The bacterial protein YunG poses a mixed chemical problem. Its largely helical site sets aromatic and aliphatic side chains among acidic and basic ones, so a binder must cover greasy surface while accommodating nearby charges.

Target: MISSSEENIKEFQNILYKCWSINSSSKWTSNNPANGQCGVTSLVVNDFFGGDILKTKTLEGWHYYNRIEDNRFDFTDSQFLEKPMYLDILSNREEAFSDTNTEQYEYLRSRIKEYYSNM

Starting antibody Fv: VH: QVQLVQSGAEVKKPGASVKVSCKASGYDVTKYFMNWMRQAPGQGLEWMGWIDFSNGETTYADKFQGRVTFTLDTSISTAYMELSRLRSDDTAVYYCARARRLLLIPGLRFEIWGQGTLVTVSS VL: DVVMTQSPLSLPVTLGQPASISCRSSQSLVNILDLNLLHWYLQKPGQSPQLLIYLASKRASGVPDRFSGSGSGTDFTLKISRVEAEDVGVYYCMQSLHGSATFGQGTKLEIK

This is the structural model for those sequences.
């Protein structure tokens, strides 16, 4: 598993910004690339960093994010105008998958793989 | 132009130390590791370790742990390799090479190499 | 420790004929993204090594398409479809697992 150092988190955030597209979430726009990406992103973050998947309730439904080495990380918080109230409710991969699908998840993983292959 | 330019050849006696420099130019050094390899005459390549230009972190191959030190002078974009307690079998060409800084997925592939520095250790 | 084994160590080839070099690793070279962390270098006479193939099969910039890499896990192959005089030198495979690197022994390619 990859450590949650400040450098690693910043690098991964930048990679996600470059890899998110309409194919990882139907709500994606160039002005809000994180929009609708929380389920798929929480799964991919869990793949690389390990830890827990967390959830909180928003007006639009459940919002998924991560806890890594006892710290909260919300890689898709840029989709919001105001920070959500983080309840830090323990979730799991099955629940996060209900917010996305296999095609979107595999797409995001393949874009990250491609990013590293072309560096 | 991306370049790695190494210091000139050195002749040393057993028990001495040598310090080889590698000056980087033409790119943002903070996005790369600087790796060191050596090649004894007529022999293959041997990896010695790396230094991270962004933070000075080092990794040394087990064979060289305790004898090699990597340092940086970031003001002149230069990496240094110092090998101590030299023996005759340390006679080799020493190379620096950059690798993309891939902290999430370590993928040390050496895209650009220095010209090499011959270090001769003889009594 | 990862052990990298190349064969053959000496490879005399007739111009225009194909050449093939094998590299075997004592451990799988597949990472968490299913990428093979295996690279090939060519060291031409009197020169520094140059990157030829990376991630088992990707050609570095400027490398002719007569060079190809294949394989996965522990077994890898470099092929030259038609050897040219400029291909003379020593070929090295290298693993880069977990931020460390190990070179194979080298394969010296010579024209017969």

All structures and outcomes here are computed rather than measured, and real binding may differ. Numbering runs sequentially along each chain. Each round edits the incumbent, the best design so far.

## Round 1

Problem: Light-chain D34 in CDR-L1 grazes target K113. Does D34T make a better or a worse binder?

Solution: A far worse one, by prediction. The variant has no reliable pose, so the cause is uncertain, though the lost negative charge may complement the lysine.

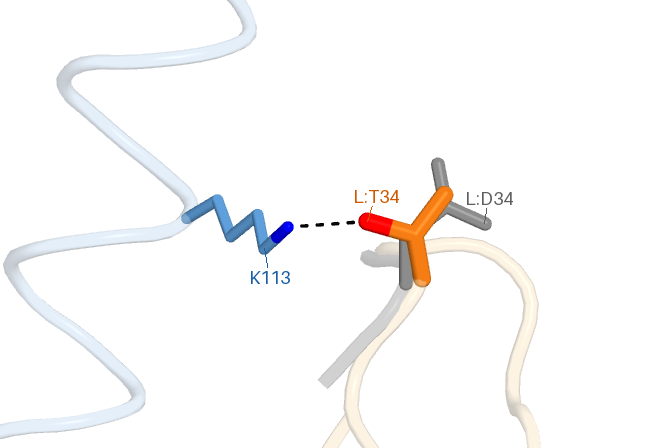
Light-chain D34T beside target K113, with the old side chain gray, the new one orange and target residues blue. These views use one predicted model apiece and draw its polar contacts as dashes; some don't hold up in repeat predictions, and the text doesn't count them.

## Round 2

Problem: Heavy-chain L104 in CDR-H3 lies against target I2, N8, E11, F12, F49 and Y116. True or false: L104V changes binding very little.

Solution: False; predicted binding improves, and L104V is kept. Valine gives up Y116, retains the rest and adds a backbone hydrogen bond to target E11, while heavy-chain N55 bonds to target E7. The shorter side chain probably lets the loop settle closer.

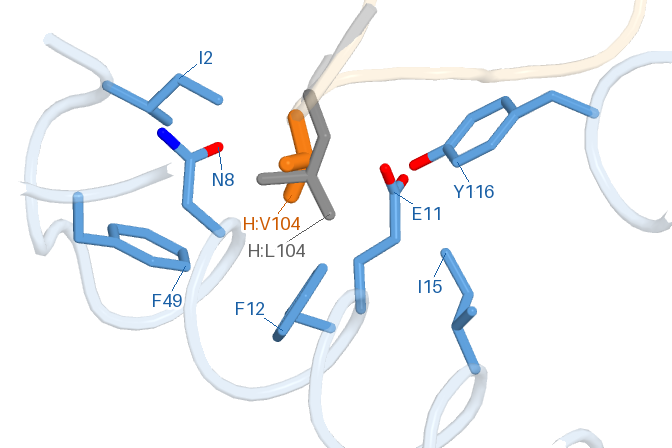
Heavy-chain L104V among target I2, N8, E11, F12, F49 and Y116.

## Round 3

Problem: In CDR-H3, heavy-chain L102 touches target Y116 and M119, and heavy-chain R109 hydrogen-bonds to the M119 backbone. What happens with L102K+R109V?

Solution: Predicted binding gets much weaker. The lysine bonds to the backbone of target Y115 and N118 but leaves M119, which the valine touches without a hydrogen bond. Lost packing or the lost bond could be responsible; the pair cannot tell us which.

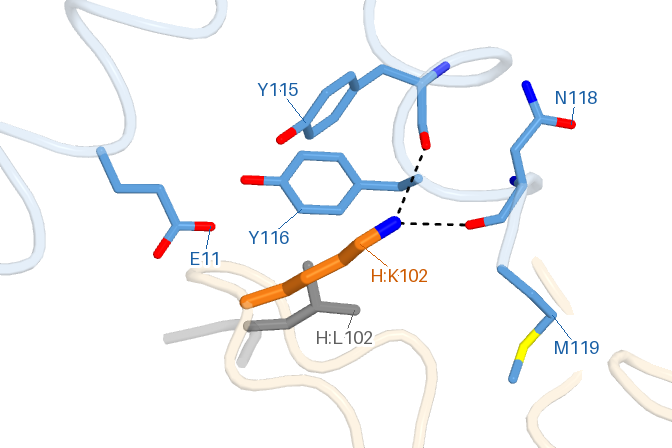
Heavy-chain L102K near target Y115, Y116, N118 and M119.

## Round 4

Problem: Heavy-chain R109 donates a hydrogen bond to the target M119 backbone. Where does R109Y stand relative to the incumbent?

Solution: Far behind in the prediction, with no dependable pose. Arginine's flexible, positive side chain may suit the oxygens at the end of the target chain better than a ring does.

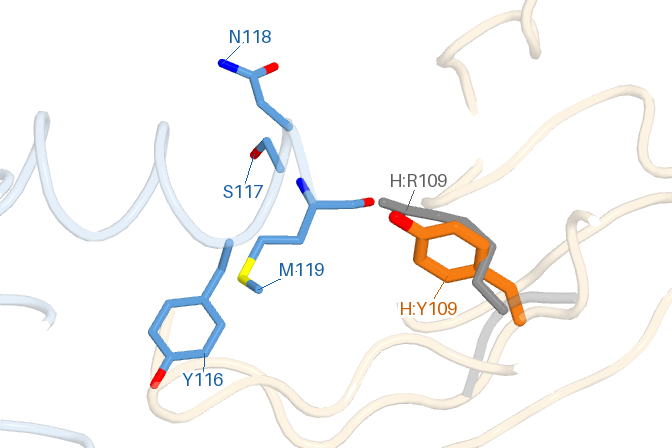
Heavy-chain R109Y, laid onto the earlier design's pose, near target Y116, S117, N118 and M119.

## Round 5

Problem: Heavy-chain L103 rests on target E7 and E11, and its neighbor V104 sits in the patch around target F12. Both backbones bond to E11. Could L103V+V104P give a tighter hold?

Solution: No, the modelled hold is far looser, and no trustworthy pose emerges. Proline removes a backbone NH and restricts the loop, but either edit could be at fault.

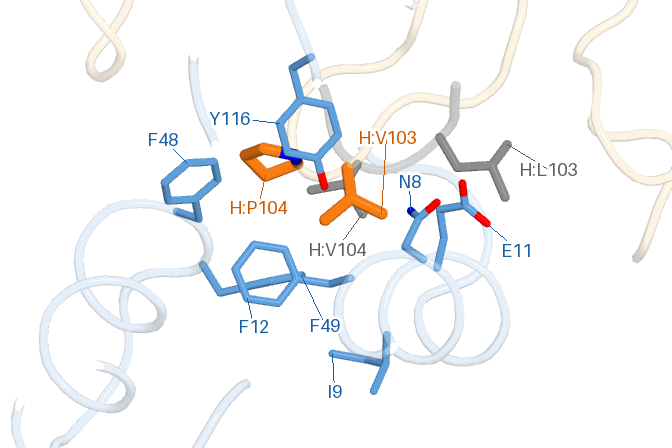
Heavy-chain L103V+V104P near target N8, E11, F12, F48 and Y116.

## Round 6

Problem: Heavy-chain V104 contacts target I2, N8, E11, F12 and F49. Is the binder better or worse with V104I?

Solution: Worse, as computed. Isoleucine loses F49 and the backbone bond to E11. Like leucine, it may be too bulky to let the backbone approach.

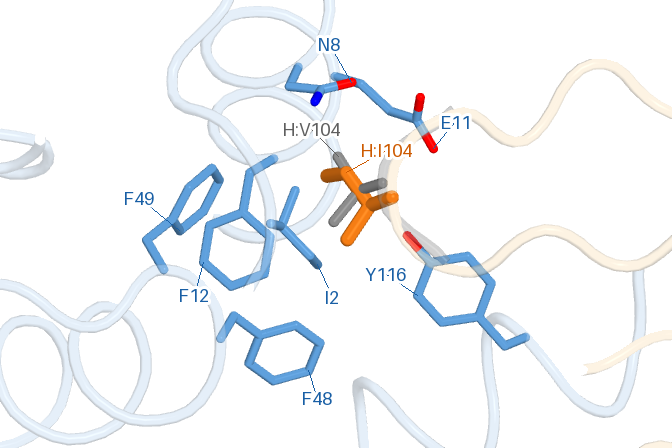
Heavy-chain V104I among target I2, N8, E11, F12 and F49.

## Round 7

Problem: Heavy-chain L103 lies across target E7 and E11. True or false: L103V alone makes little difference.

Solution: False; predicted binding deteriorates sharply. Valine keeps its packing and backbone bond with E11 but no longer touches E7. Leucine's length may cover the glutamates' carbon stems better.

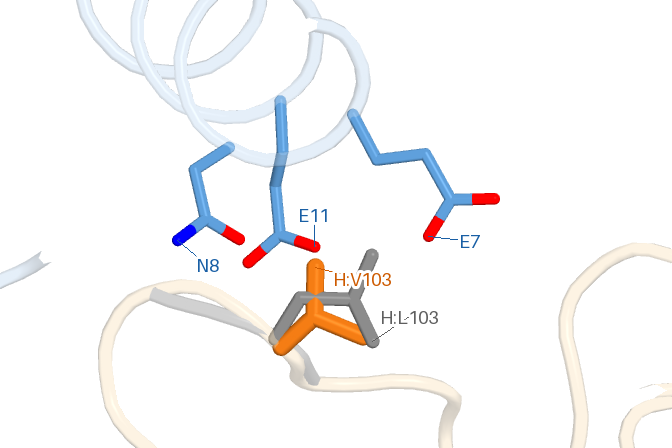
Heavy-chain L103V beside target E7, N8 and E11.

## Round 8

Problem: Heavy-chain E57 in CDR-H2 sits near the like-charged target E7, while light-chain H98 in CDR-L3 makes no lasting contact. What happens with E57K+H98Q?

Solution: Predicted binding improves, and both edits carry forward. Neither new residue touches the target steadily. Relief of repulsion from E7 is plausible, although neither edit is tested alone.

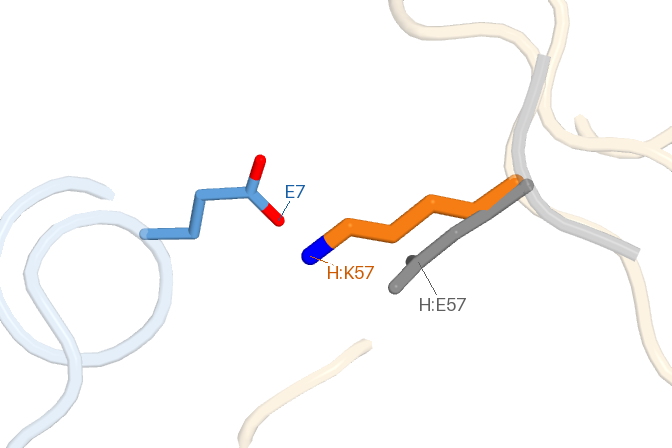
Heavy-chain E57K near target E7.

## Round 9

Problem: Heavy-chain L103 still rests on target E7 and E11. Where does L103V stand against this new incumbent?

Solution: Far behind, as modelled. Valine now keeps both contacts and the backbone bond, though heavy-chain N55 loses its bond to E7. Reach to E7 alone therefore cannot explain the preference for leucine.

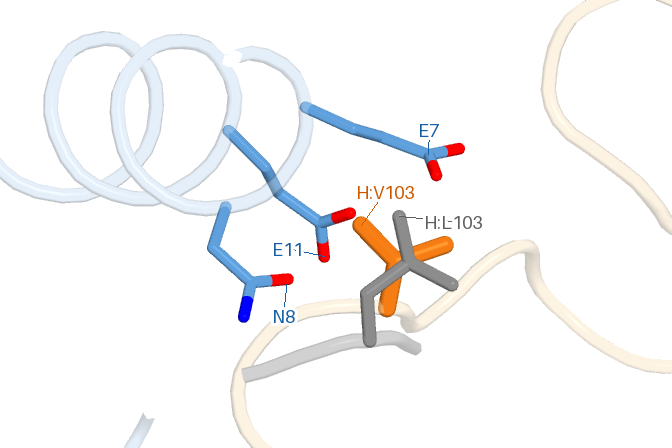
Heavy-chain L103V with target E7, N8 and E11.

## Round 10

Problem: Light-chain K58 in CDR-L2 brushes target S117. Could K58I tighten the hold?

Solution: No, a looser hold is predicted. Isoleucine makes no persistent contact. A long polar side chain may suit this edge better, though so faint a contact explains little.

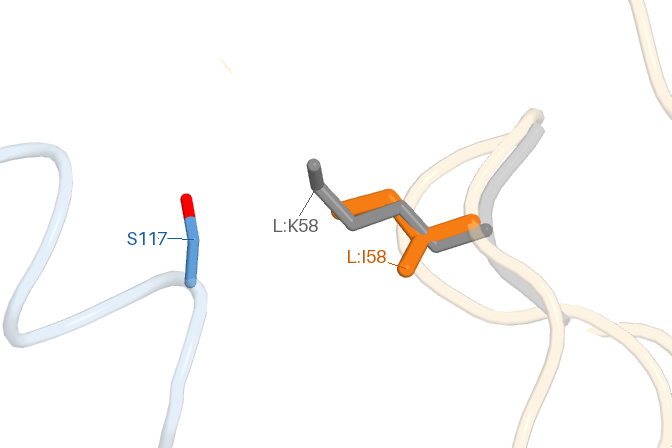
Light-chain K58I near target S117.

## Round 11

Problem: Heavy-chain G107 in CDR-H3 has no stable target contact. Does G107T make a better or a worse binder?

Solution: A better one, by prediction, and it becomes the incumbent. Threonine just reaches target Y116, heavy-chain V104 gains target F48, and heavy-chain R100 no longer sits near the like-charged target K18. Replacing flexible glycine may steady the loop.

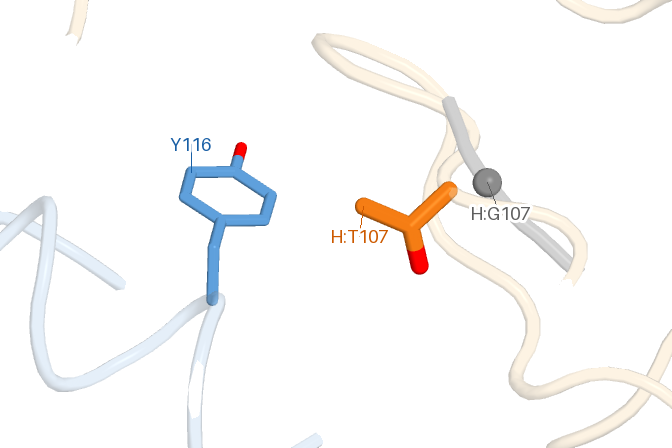
Heavy-chain G107T beside target Y116.

## Round 12

Problem: Heavy-chain L103 covers target E7 and E11, and light-chain L35 in CDR-L1 leans on target K113. True or false: L103G+L35M leaves binding much the same.

Solution: False; computed binding falls steeply, with no credible pose. Glycine removes a packing side chain and may loosen the loop, but methionine's share is unknown.

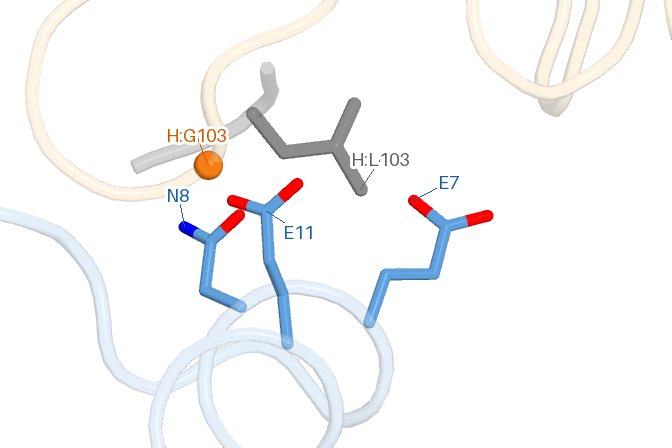
Heavy-chain L103G near target E7, N8 and E11.

## Round 13

Problem: Light-chain L55 in CDR-L2 touches target S117. What happens with L55Y?

Solution: Predicted binding weakens. Tyrosine adds packing against target Y116 and bonds to the Y116 and M119 backbones, yet heavy-chain V104 loses target F48. The ring may shift the binder at the expense of its fit elsewhere.

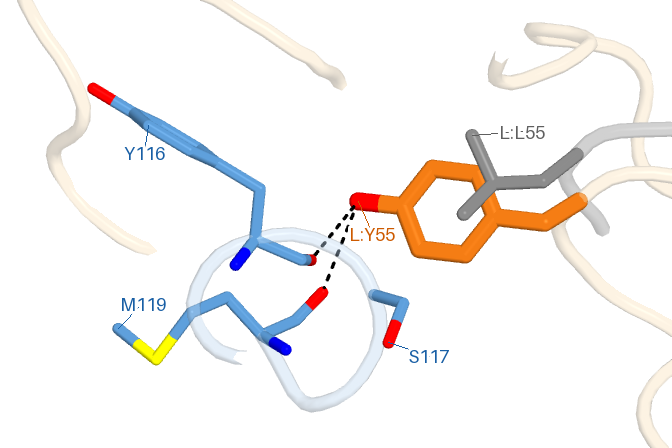
Light-chain L55Y beside target Y116, S117 and M119.

## Round 14

Problem: Heavy-chain F33 in CDR-H1 makes no sustained contact, while heavy-chain L103 meets target E7 and E11. Where does F33Y+L103V stand?

Solution: Behind the incumbent, as computed. Tyrosine gains no steady contact, valine keeps leucine's partners, and heavy-chain V104 loses target F48. This agrees with the earlier L103V results but does not isolate F33Y.

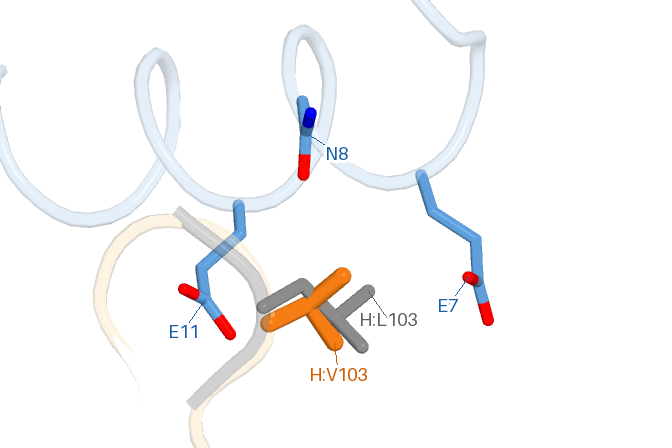
Heavy-chain L103V alongside target E7, N8 and E11.

## Round 15

Problem: Light-chain L35 rests on target K113, and light-chain framework Y54 skims target S117. Could L35V+Y54S give a tighter hold?

Solution: No, the expected hold is looser. Valine retains K113 and serine loses touch with the target. New polar contacts form, including a salt bridge from heavy-chain K57 to target E7, but perhaps do not repay the shrinking of these side chains.

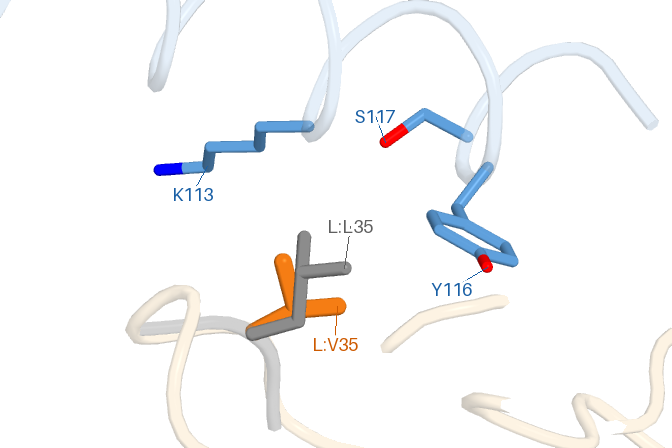
Light-chain L35V near target K113, Y116 and S117.

## Round 16

Problem: Heavy-chain V104 nestles against target I2, N8, E11, F12 and F48. Is V104P alone better or worse?

Solution: Worse, by prediction. Proline loses F48, and heavy-chain positions 103 and 104 both lose their backbone bonds to E11, although salt bridges form elsewhere. Proline's missing NH is a likely cause.

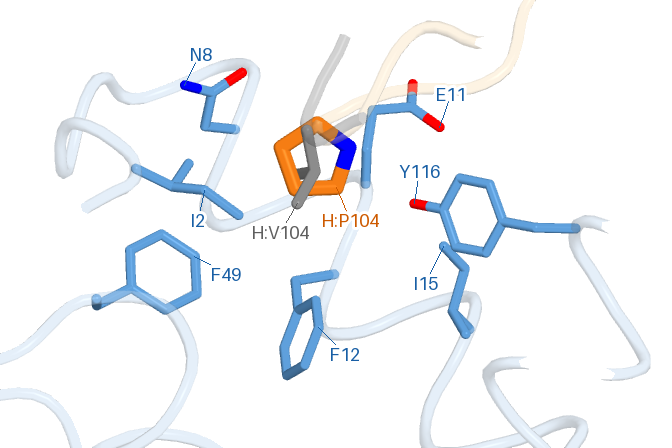
Heavy-chain V104P among target I2, N8, E11 and F12.

## Round 17

Problem: Light-chain L33 in CDR-L1 fits among target F48, I112, K113 and Y116. True or false: L33Y changes binding very little.

Solution: False; modelled binding deteriorates. Tyrosine keeps F48 but trades the other partners for target D47 and R109, hydrogen-bonding to D47. The ring seems too large for leucine's niche.

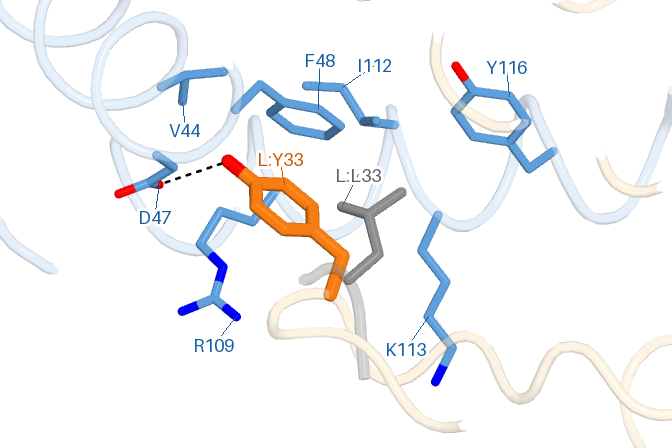
Light-chain L33Y among target D47, F48, R109, I112, K113 and Y116.

## What the target wants

The best design carries heavy-chain E57K+L104V+G107T and light-chain H98Q. It is predicted to bind far better than the start, with a confidently modelled interface.

Final design: VH: QVQLVQSGAEVKKPGASVKVSCKASGYDVTKYFMNWMRQAPGQGLEWMGWIDFSNGKTTYADKFQGRVTFTLDTSISTAYMELSRLRSDDTAVYYCARARRLLVIPTLRFEIWGQGTLVTVSS VL: DVVMTQSPLSLPVTLGQPASISCRSSQSLVNILDLNLLHWYLQKPGQSPQLLIYLASKRASGVPDRFSGSGSGTDFTLKISRVEAEDVGVYYCMQSLQGSATFGQGTKLEIK

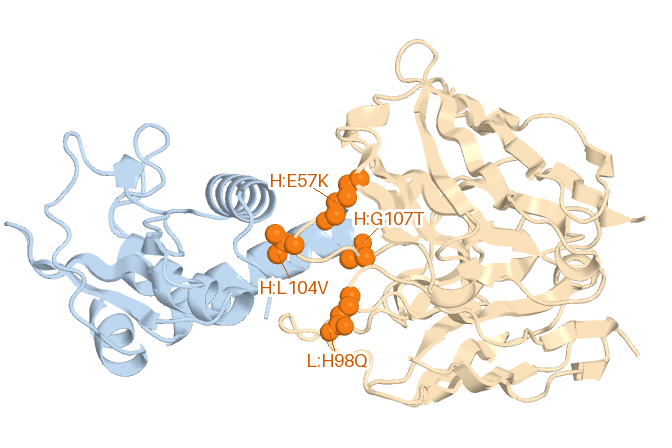
The final complex, with the target pale blue, the binder pale orange and side chains that differ from the start as orange spheres.

The predictions favor an aliphatic CDR-H3 tip, heavy-chain L102 through I105, spanning target E7, E11, F12, F48 and Y116. Within it they prefer leucine at 103 and compact valine at 104, both bonding to E11 through the backbone. Nearby, they favor threonine over glycine at heavy-chain 107 and arginine at heavy-chain 109 to reach the target's terminal backbone. On the light chain, they favor leucine at 33 and 55, aspartate at 34 and lysine at 58.

They disfavor shortening heavy-chain L103, enlarging its neighbor V104 or making it proline, and placing tyrosine at heavy-chain 109 or light-chain 33 or 55, even where new hydrogen bonds appear. More tentatively, since the evidence comes from paired edits, they favor keeping heavy-chain L102 and light-chain L35 and Y54, and avoiding an acid at heavy-chain 57 opposite target E7.